User: My target is a GntR family transcriptional regulator from Streptomyces: MNPDAEIDHGAPLTPYRQLAEILRAQIRRGDWQPGRMLPSEAQLVQRYGIARTTVRRGLGLLADEGWVYAVPQRGWFVSDPLPPALESPAPPAQ
The starting minibinder is: NISFSALERSVTVAGREYDAWGFVLAGDGRAYLYVALERVGDEDDAIEKEAEAEVDSEAEVERIAERLIAELKERLRQ

In silico complex, binder last:
């Protein structure tokens, strides 16, 4: 995904998955170093024009993949170390 | 311990279909849980609920998550 992409609500990939791909691309580009805080959920809502629940779903996906982690009441942070990003993830059967 | 896929499922409430999903952040005997029901085909029609609790097991975390889902389903029925 292009790290500078906008969310395309008409695309077959759901907005929360698009957000996850965009943010992953930004992390890989080095926009935030490992261990640093990501933009807030409110900032992501504002930047991408999507609901807060959609933002949290995308961040949750990234966390499941090991790219970010949440600290309750503090925010979302880039993982340290980053996961091995060179392999294509196999889609889950579900 | 985030289990995104463990909470993701389809549910039906009052004839409408929703995706139920969420995540869990756990450590030091405490867990933070977040659950949402999102209407299939209309992400703006969504509700959410969170909880923070002391937990001793994954089974207790799962029970809390199911309770949150049930509470959201009840809100949608009203």
How does it sit?

Reply: It lays a four-stranded sheet against the target. Binder Trp21 and Tyr34 rest on the helix carrying target Arg56, while binder Phe4, Phe23 and Leu25 cover a patch that includes target Gly60, Pro72 and Trp76. Binder Glu8, Asp19 and Glu38 form salt bridges with target Arg57, as binder Glu48 does with target Arg52. All structures and outcomes here come from structure prediction and its interface scoring, without experimental confirmation.

User: What do the binder mutations E8R and Y34F do?

Reply: Glu8 pairs with target Arg57, and Tyr34 lies against target Arg56. The design is inferior by the score. It has no reliable placement, so charge repulsion from Arg57 is only a guess, and the missing tyrosine hydroxyl may also matter.

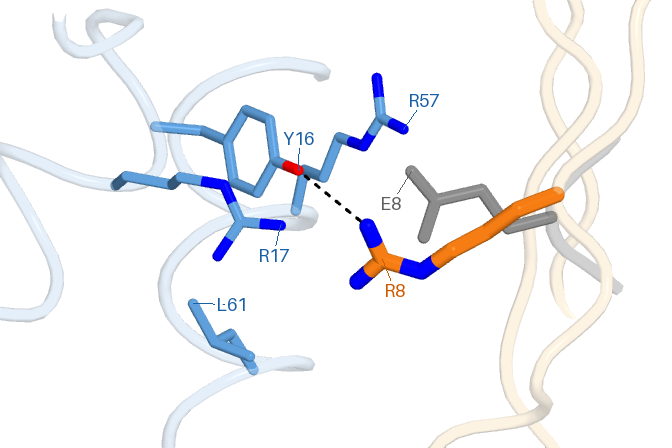
E8R is shown near target Arg57 and Leu61, with the old side chain gray, the new one orange and target residues blue. Only one of the repeated predictions is pictured each time, with dashes for its possible hydrogen bonds; the description keeps to bonds found in a majority of the models.

User: What about W21Q with D44L?

Reply: Trp21 spans target Thr53, Arg56 and Arg57, while loop residue Asp44 grazes target Ala51. The modelled interface deteriorates sharply. No dependable pose emerges, though losing a broad aromatic surface may contribute.

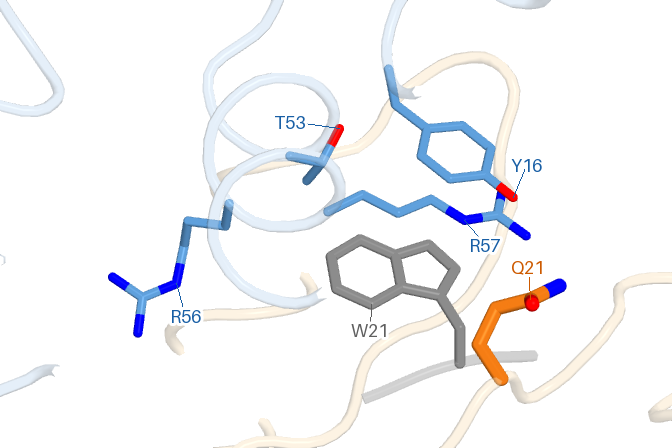
W21Q is overlaid on the earlier pose, beside target Thr53, Arg56 and Arg57.

User: And F23V alone?

Reply: Phe23, on the second strand, touches target Trp76. The mutation is computed to be unfavorable. The binder's position becomes uncertain, but valine is plausibly too short to reach the tryptophan.

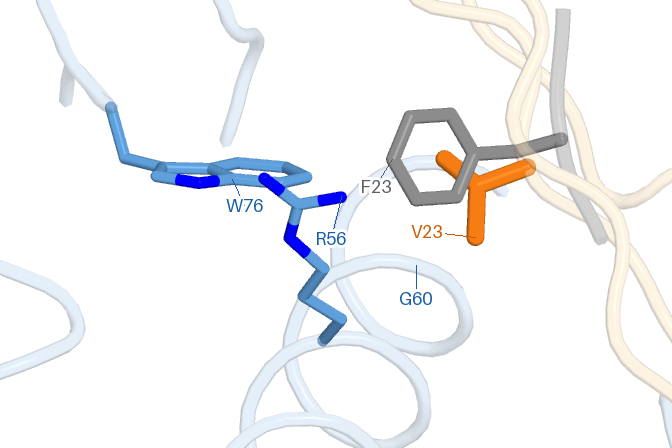
F23V appears with target Arg56, Gly60 and Trp76.

User: How do Y32F and E43L fare?

Reply: Tyr32 hydrogen-bonds to target Arg56 and touches Pro72; Glu43 rests on target Pro15. This design is inferior by the score, and its contacts cannot be read with confidence. Phenylalanine lacks the hydrogen-bonding hydroxyl, although either mutation could be responsible.

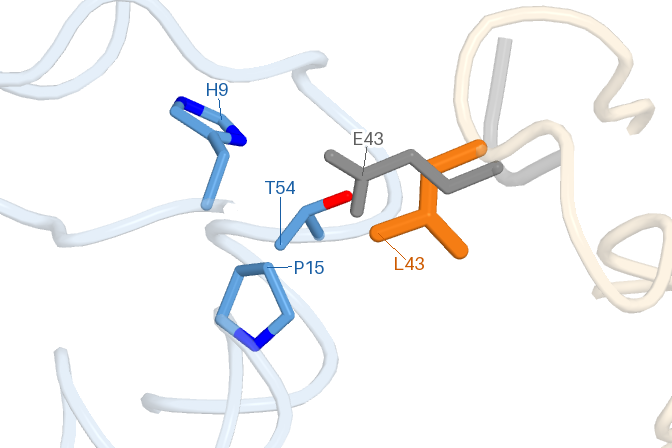
E43L is drawn near target His9, Pro15 and Thr54.

User: What happens with A36Q?

Reply: Ala36, on the third strand, has no consistent target contact. The modelled interface improves greatly, and this becomes the working design. Gln36 lies against target Thr53 and hydrogen-bonds to its backbone, while binder Trp21 trades target Thr53 for Gly60. The longer polar side chain probably fills unused space and anchors the sheet to the helix.

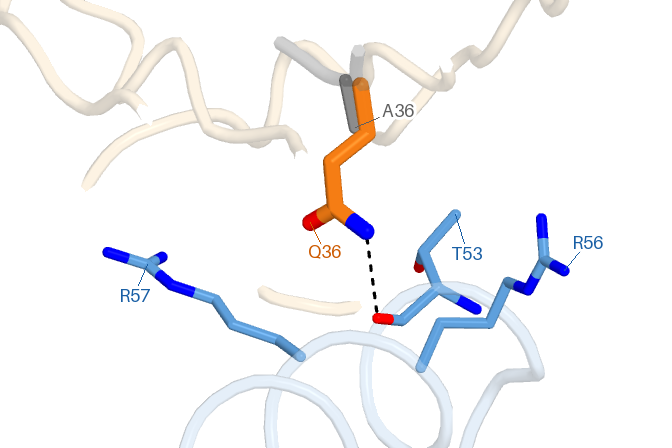
A36Q is shown with target Thr53, Arg56 and Arg57.

User: On that background, what does Y32Q do?

Reply: Tyr32 hydrogen-bonds to target Arg56. Its replacement is computed to be strongly unfavorable. Gln32 touches target Pro72 without making that bond, and although binder Ile2 also reaches Pro72, binder Glu8 loses its bridge to target Arg57. Tyrosine's ring may hold a polar group where glutamine cannot.

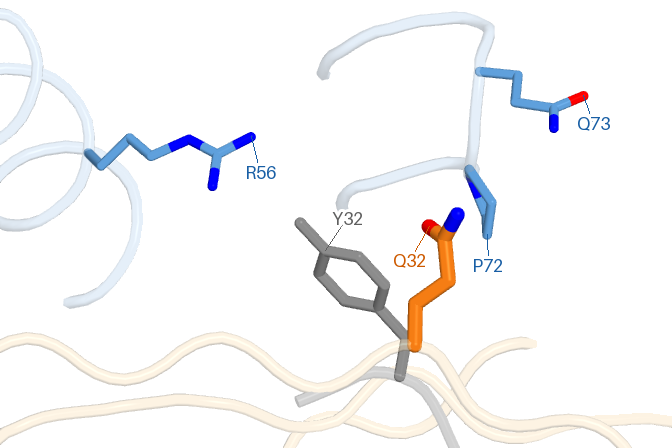
Y32Q appears beside target Arg56, Pro72 and Gln73.

User: And I2Y with A6S?

Reply: Neither Ile2, in a loop, nor Ala6, on the first strand, steadily touches the target. The pair is superior by the score and joins A36Q in the working design. Tyr2 leans on target Pro72, and Ser6 hydrogen-bonds to target Asp64. Aromatic rings suit proline and hydroxyls suit carboxylates, so either could supply the gain.

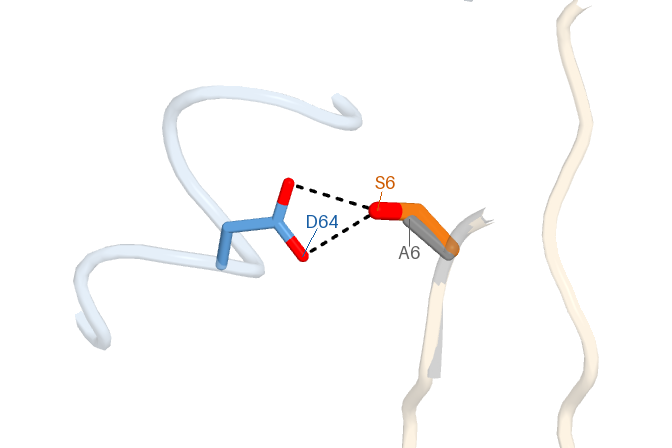
A6S is drawn with target Asp64.

User: What does W21Y change?

Reply: Trp21 now covers target Arg56, Arg57 and Gly60. The score is about the same, and the working design keeps tryptophan. Tyr21 retains only the Arg57 contact, suggesting that a smaller aromatic ring can suffice.

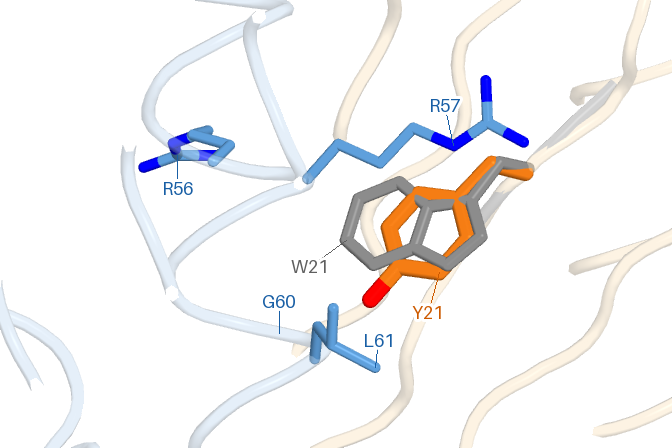
W21Y is shown among target Arg56, Arg57, Gly60 and Leu61.

User: How about F4I and E48Y?

Reply: Phe4 sits over target Gly60, Ala63 and Asp64; Glu48 pairs with target Arg52 and touches Thr53. The design is far inferior by the score. Ile4 only brushes Ala63, and Tyr48 hardly reaches Arg52 or Thr53. Binder Phe23 gains target Arg56, and binder Glu43 moves its hydrogen bond from target His9 to the Tyr16 backbone. Lost packing and lost charge pairing may both contribute.

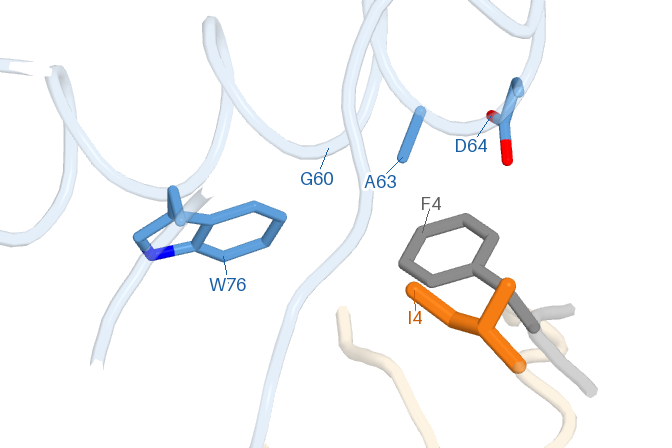
F4I appears with target Gly60, Ala63, Asp64 and Trp76.

User: What about S6D with Y34F?

Reply: Ser6 bonds to target Asp64, and Tyr34 lies along target Arg56. The modelled interface deteriorates greatly, leaving no trustworthy pose. Aspartate could repel Asp64, but its effect cannot be separated from that of Y34F.

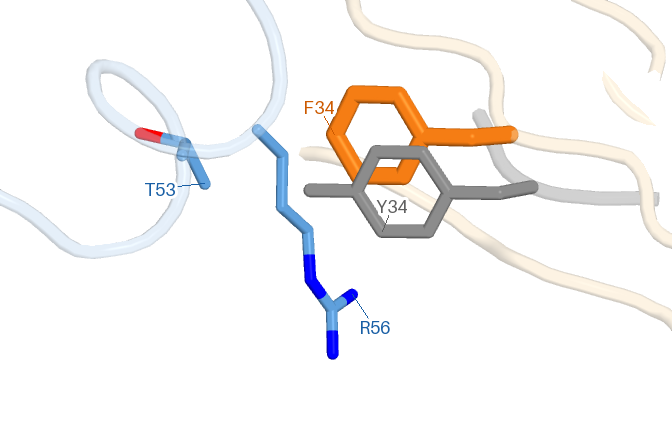
Y34F is drawn near target Thr53 and Arg56.

User: And Y34T with E43F?

Reply: Tyr34 contacts target Arg56, while Glu43 hydrogen-bonds to target His9 and rests on Pro15. Together the mutations are computed to be highly unfavorable. Thr34 scarcely meets Arg56, and Phe43 settles on target Thr14 instead of the old partners. Threonine may be too short to support the arginine, though the loop change could also cost something.

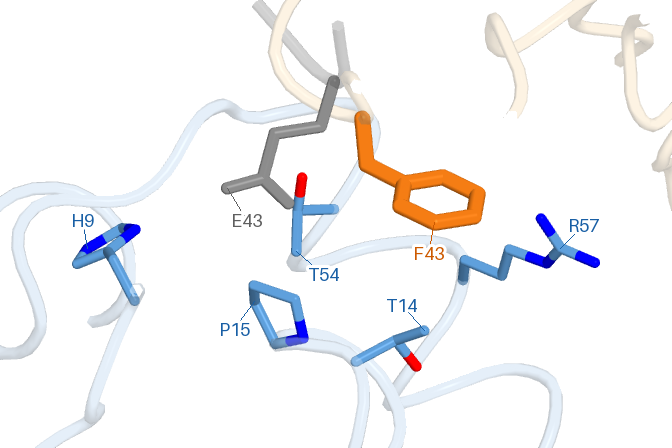
E43F is shown near target His9, Thr14 and Pro15.

User: What if those positions take Y34I and E43D?

Reply: Again Tyr34 starts on target Arg56, and Glu43 on target His9 and Pro15. The result is far inferior by the score. Ile34 keeps Arg56 and Asp43 keeps Pro15, but the His9 bond goes. Binder Ser6 also loses its bond to target Asp64, and binder Glu48 switches from target Arg52 to Arg56. The cost may lie in this wider rearrangement.

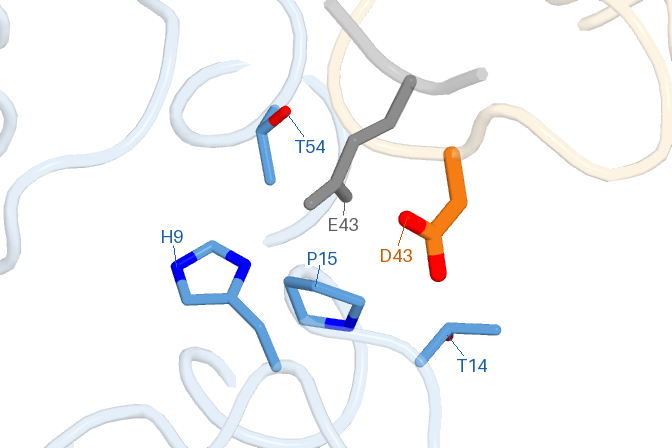
E43D appears with target His9, Thr14, Pro15 and Thr54.

User: What do S5R and D42N do?

Reply: Ser5, on the first strand, and Asp42, in a loop, have no lasting target contact. The modelled interface improves, so both mutations enter the working design. Neither new residue holds a contact either. Binder Phe4 gains target Trp76 and binder Glu43 loses its bond to target His9, but the contacts do not clearly explain the gain.

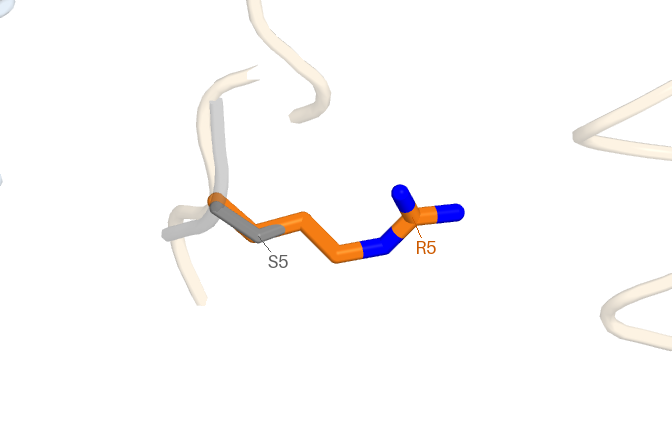
S5R is shown with no target residue close enough to draw.

User: And E48R alone?

Reply: Glu48, on the fourth strand, bridges to target Arg52 and touches Thr53. The reversal is computed to be strongly unfavorable. Arg48 still touches Thr53 but loses the salt bridge, suggesting that this arginine-rich surface prefers a negative partner.

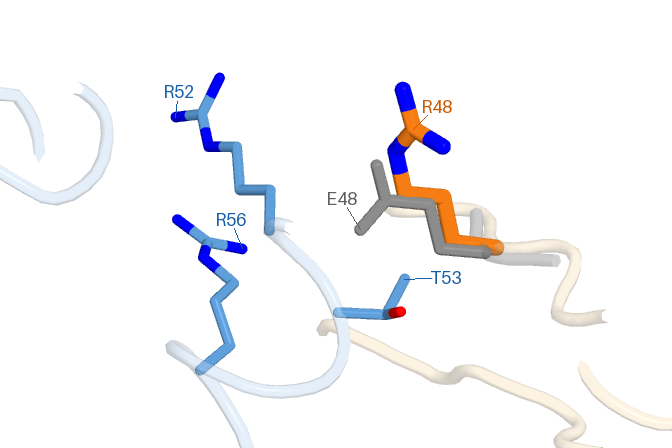
E48R is drawn beside target Arg52, Thr53 and Arg56.

User: How do Y32W and E50F fare?

Reply: Both old residues hold target Arg56, Tyr32 by a hydrogen bond and Glu50 by a salt bridge. The modelled interface deteriorates sharply. Trp32 lies on target Pro72, Phe50 finds no stable partner, and binder Glu48 picks up a bridge to Arg56. Aromatic bulk apparently fails to replace the polar contacts.

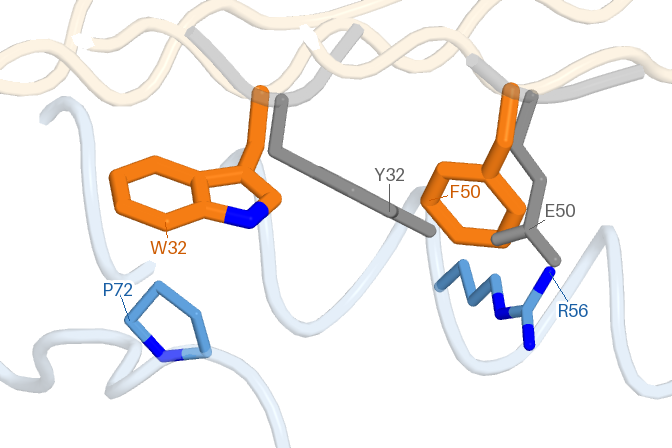
Y32W and E50F appear with target Arg56 and Pro72.

User: What about S6Q with D44L?

Reply: Ser6 bonds to target Asp64. Asp44 now nestles against target Ile50 and Ala51, hydrogen-bonding to the Ala51 backbone and to Thr54. By the score, this design is far inferior. Gln6 touches Asp64 without the bond, Leu44 merely skims Ala51, and binder Phe4 leaves target Trp76. Lost hydrogen bonds at either site could explain it.

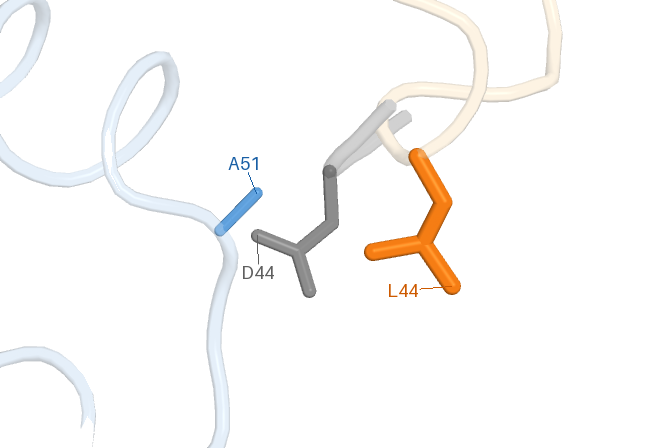
D44L is shown near target Ala51, with the old binder overlaid on the new pose.

User: And Y34Q with E48A?

Reply: Tyr34 rests on target Arg56, and Glu48 engages target Arg52 and Thr53. The combination is computed to be very unfavorable. Gln34 still meets Arg56, but binder Tyr32 loses its bond there, and Ala48 only grazes Thr53. The missing Arg52 bridge is a likely contributor, as with E48R.

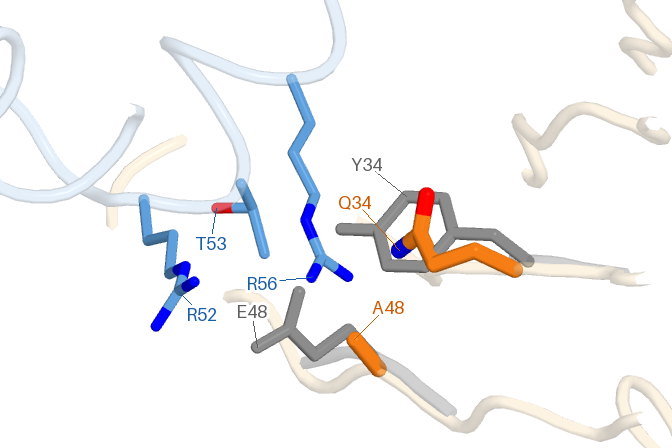
E48A and Y34Q are drawn with target Arg52, Thr53 and Arg56.

User: What happens with E38Y and E48K?

Reply: Glu38 pairs with target Arg57, and Glu48 with target Arg52. The modelled interface deteriorates. Tyr38 keeps no regular contact, Lys48 just brushes target Arg52 and Thr53, and binder Asp19 loses its bridge to Arg57. Poorer charge matching is the probable cause.

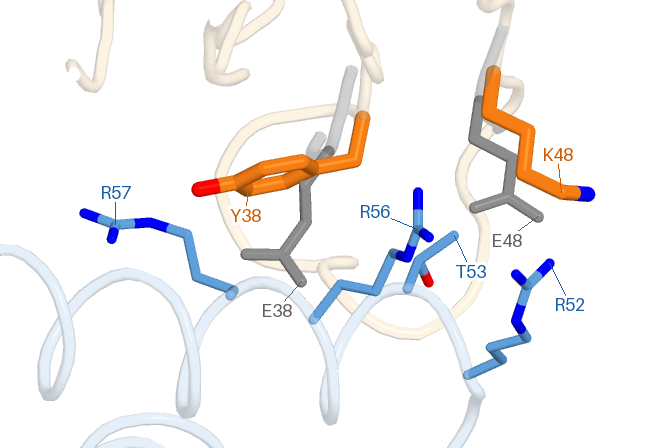
E48K and E38Y appear near target Arg52, Thr53, Arg56 and Arg57.

User: And E43D by itself?

Reply: Glu43 now lies against target Thr14 and Pro15. The mutation is computed to be roughly neutral, so glutamate stays. Asp43 keeps Pro15, while binder Glu38 loses its bridge to target Arg57. This hints that Y34I drove the earlier paired loss, though the background has since changed.

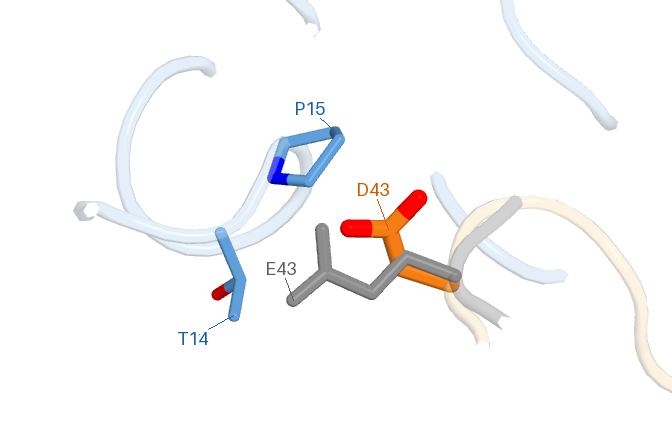
E43D is shown beside target Thr14 and Pro15.

User: Which design comes out best overall?

Reply: The one carrying I2Y, S5R, A6S, A36Q and D42N is far superior to the start by the score, and its interface is confidently predicted. Its sequence is: NYSFRSLERSVTVAGREYDAWGFVLAGDGRAYLYVQLERVGNEDDAIEKEAEAEVDSEAEVERIAERLIAELKERLRQ

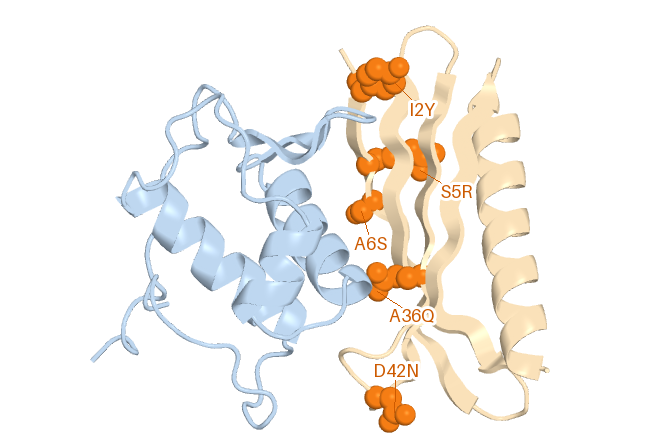
The final complex shows the target in pale blue and the binder in pale orange, with side chains that differ from the start as orange spheres.

User: So what does this target want from a binder?

Reply: The predictions favor acidic side chains facing its arginine-rich helix. The clearest case is binder Glu48 opposite target Arg52. Binder Glu50 similarly meets target Arg56, and binder Glu8, Asp19 and Glu38 surround target Arg57.

They also favor well-placed hydrogen bonds, especially from binder Gln36 to the target Thr53 backbone and from binder Tyr32 to target Arg56. Short polar residues appear to suit binder positions 6 and 44, though that evidence comes from paired mutations.

Aromatic rings supply much of the packing: binder Phe23 against target Trp76, and tryptophan or tyrosine at binder position 21 over the helix. Binder Tyr2, Phe4 and Tyr34 fit this pattern, although none is changed alone. Binder position 43 accepts either acid.

The predictions argue against reversing or removing the charges that face the arginines, swapping interface rings for smaller nonaromatic side chains, and replacing hydrogen-bonding groups with hydrophobic bulk.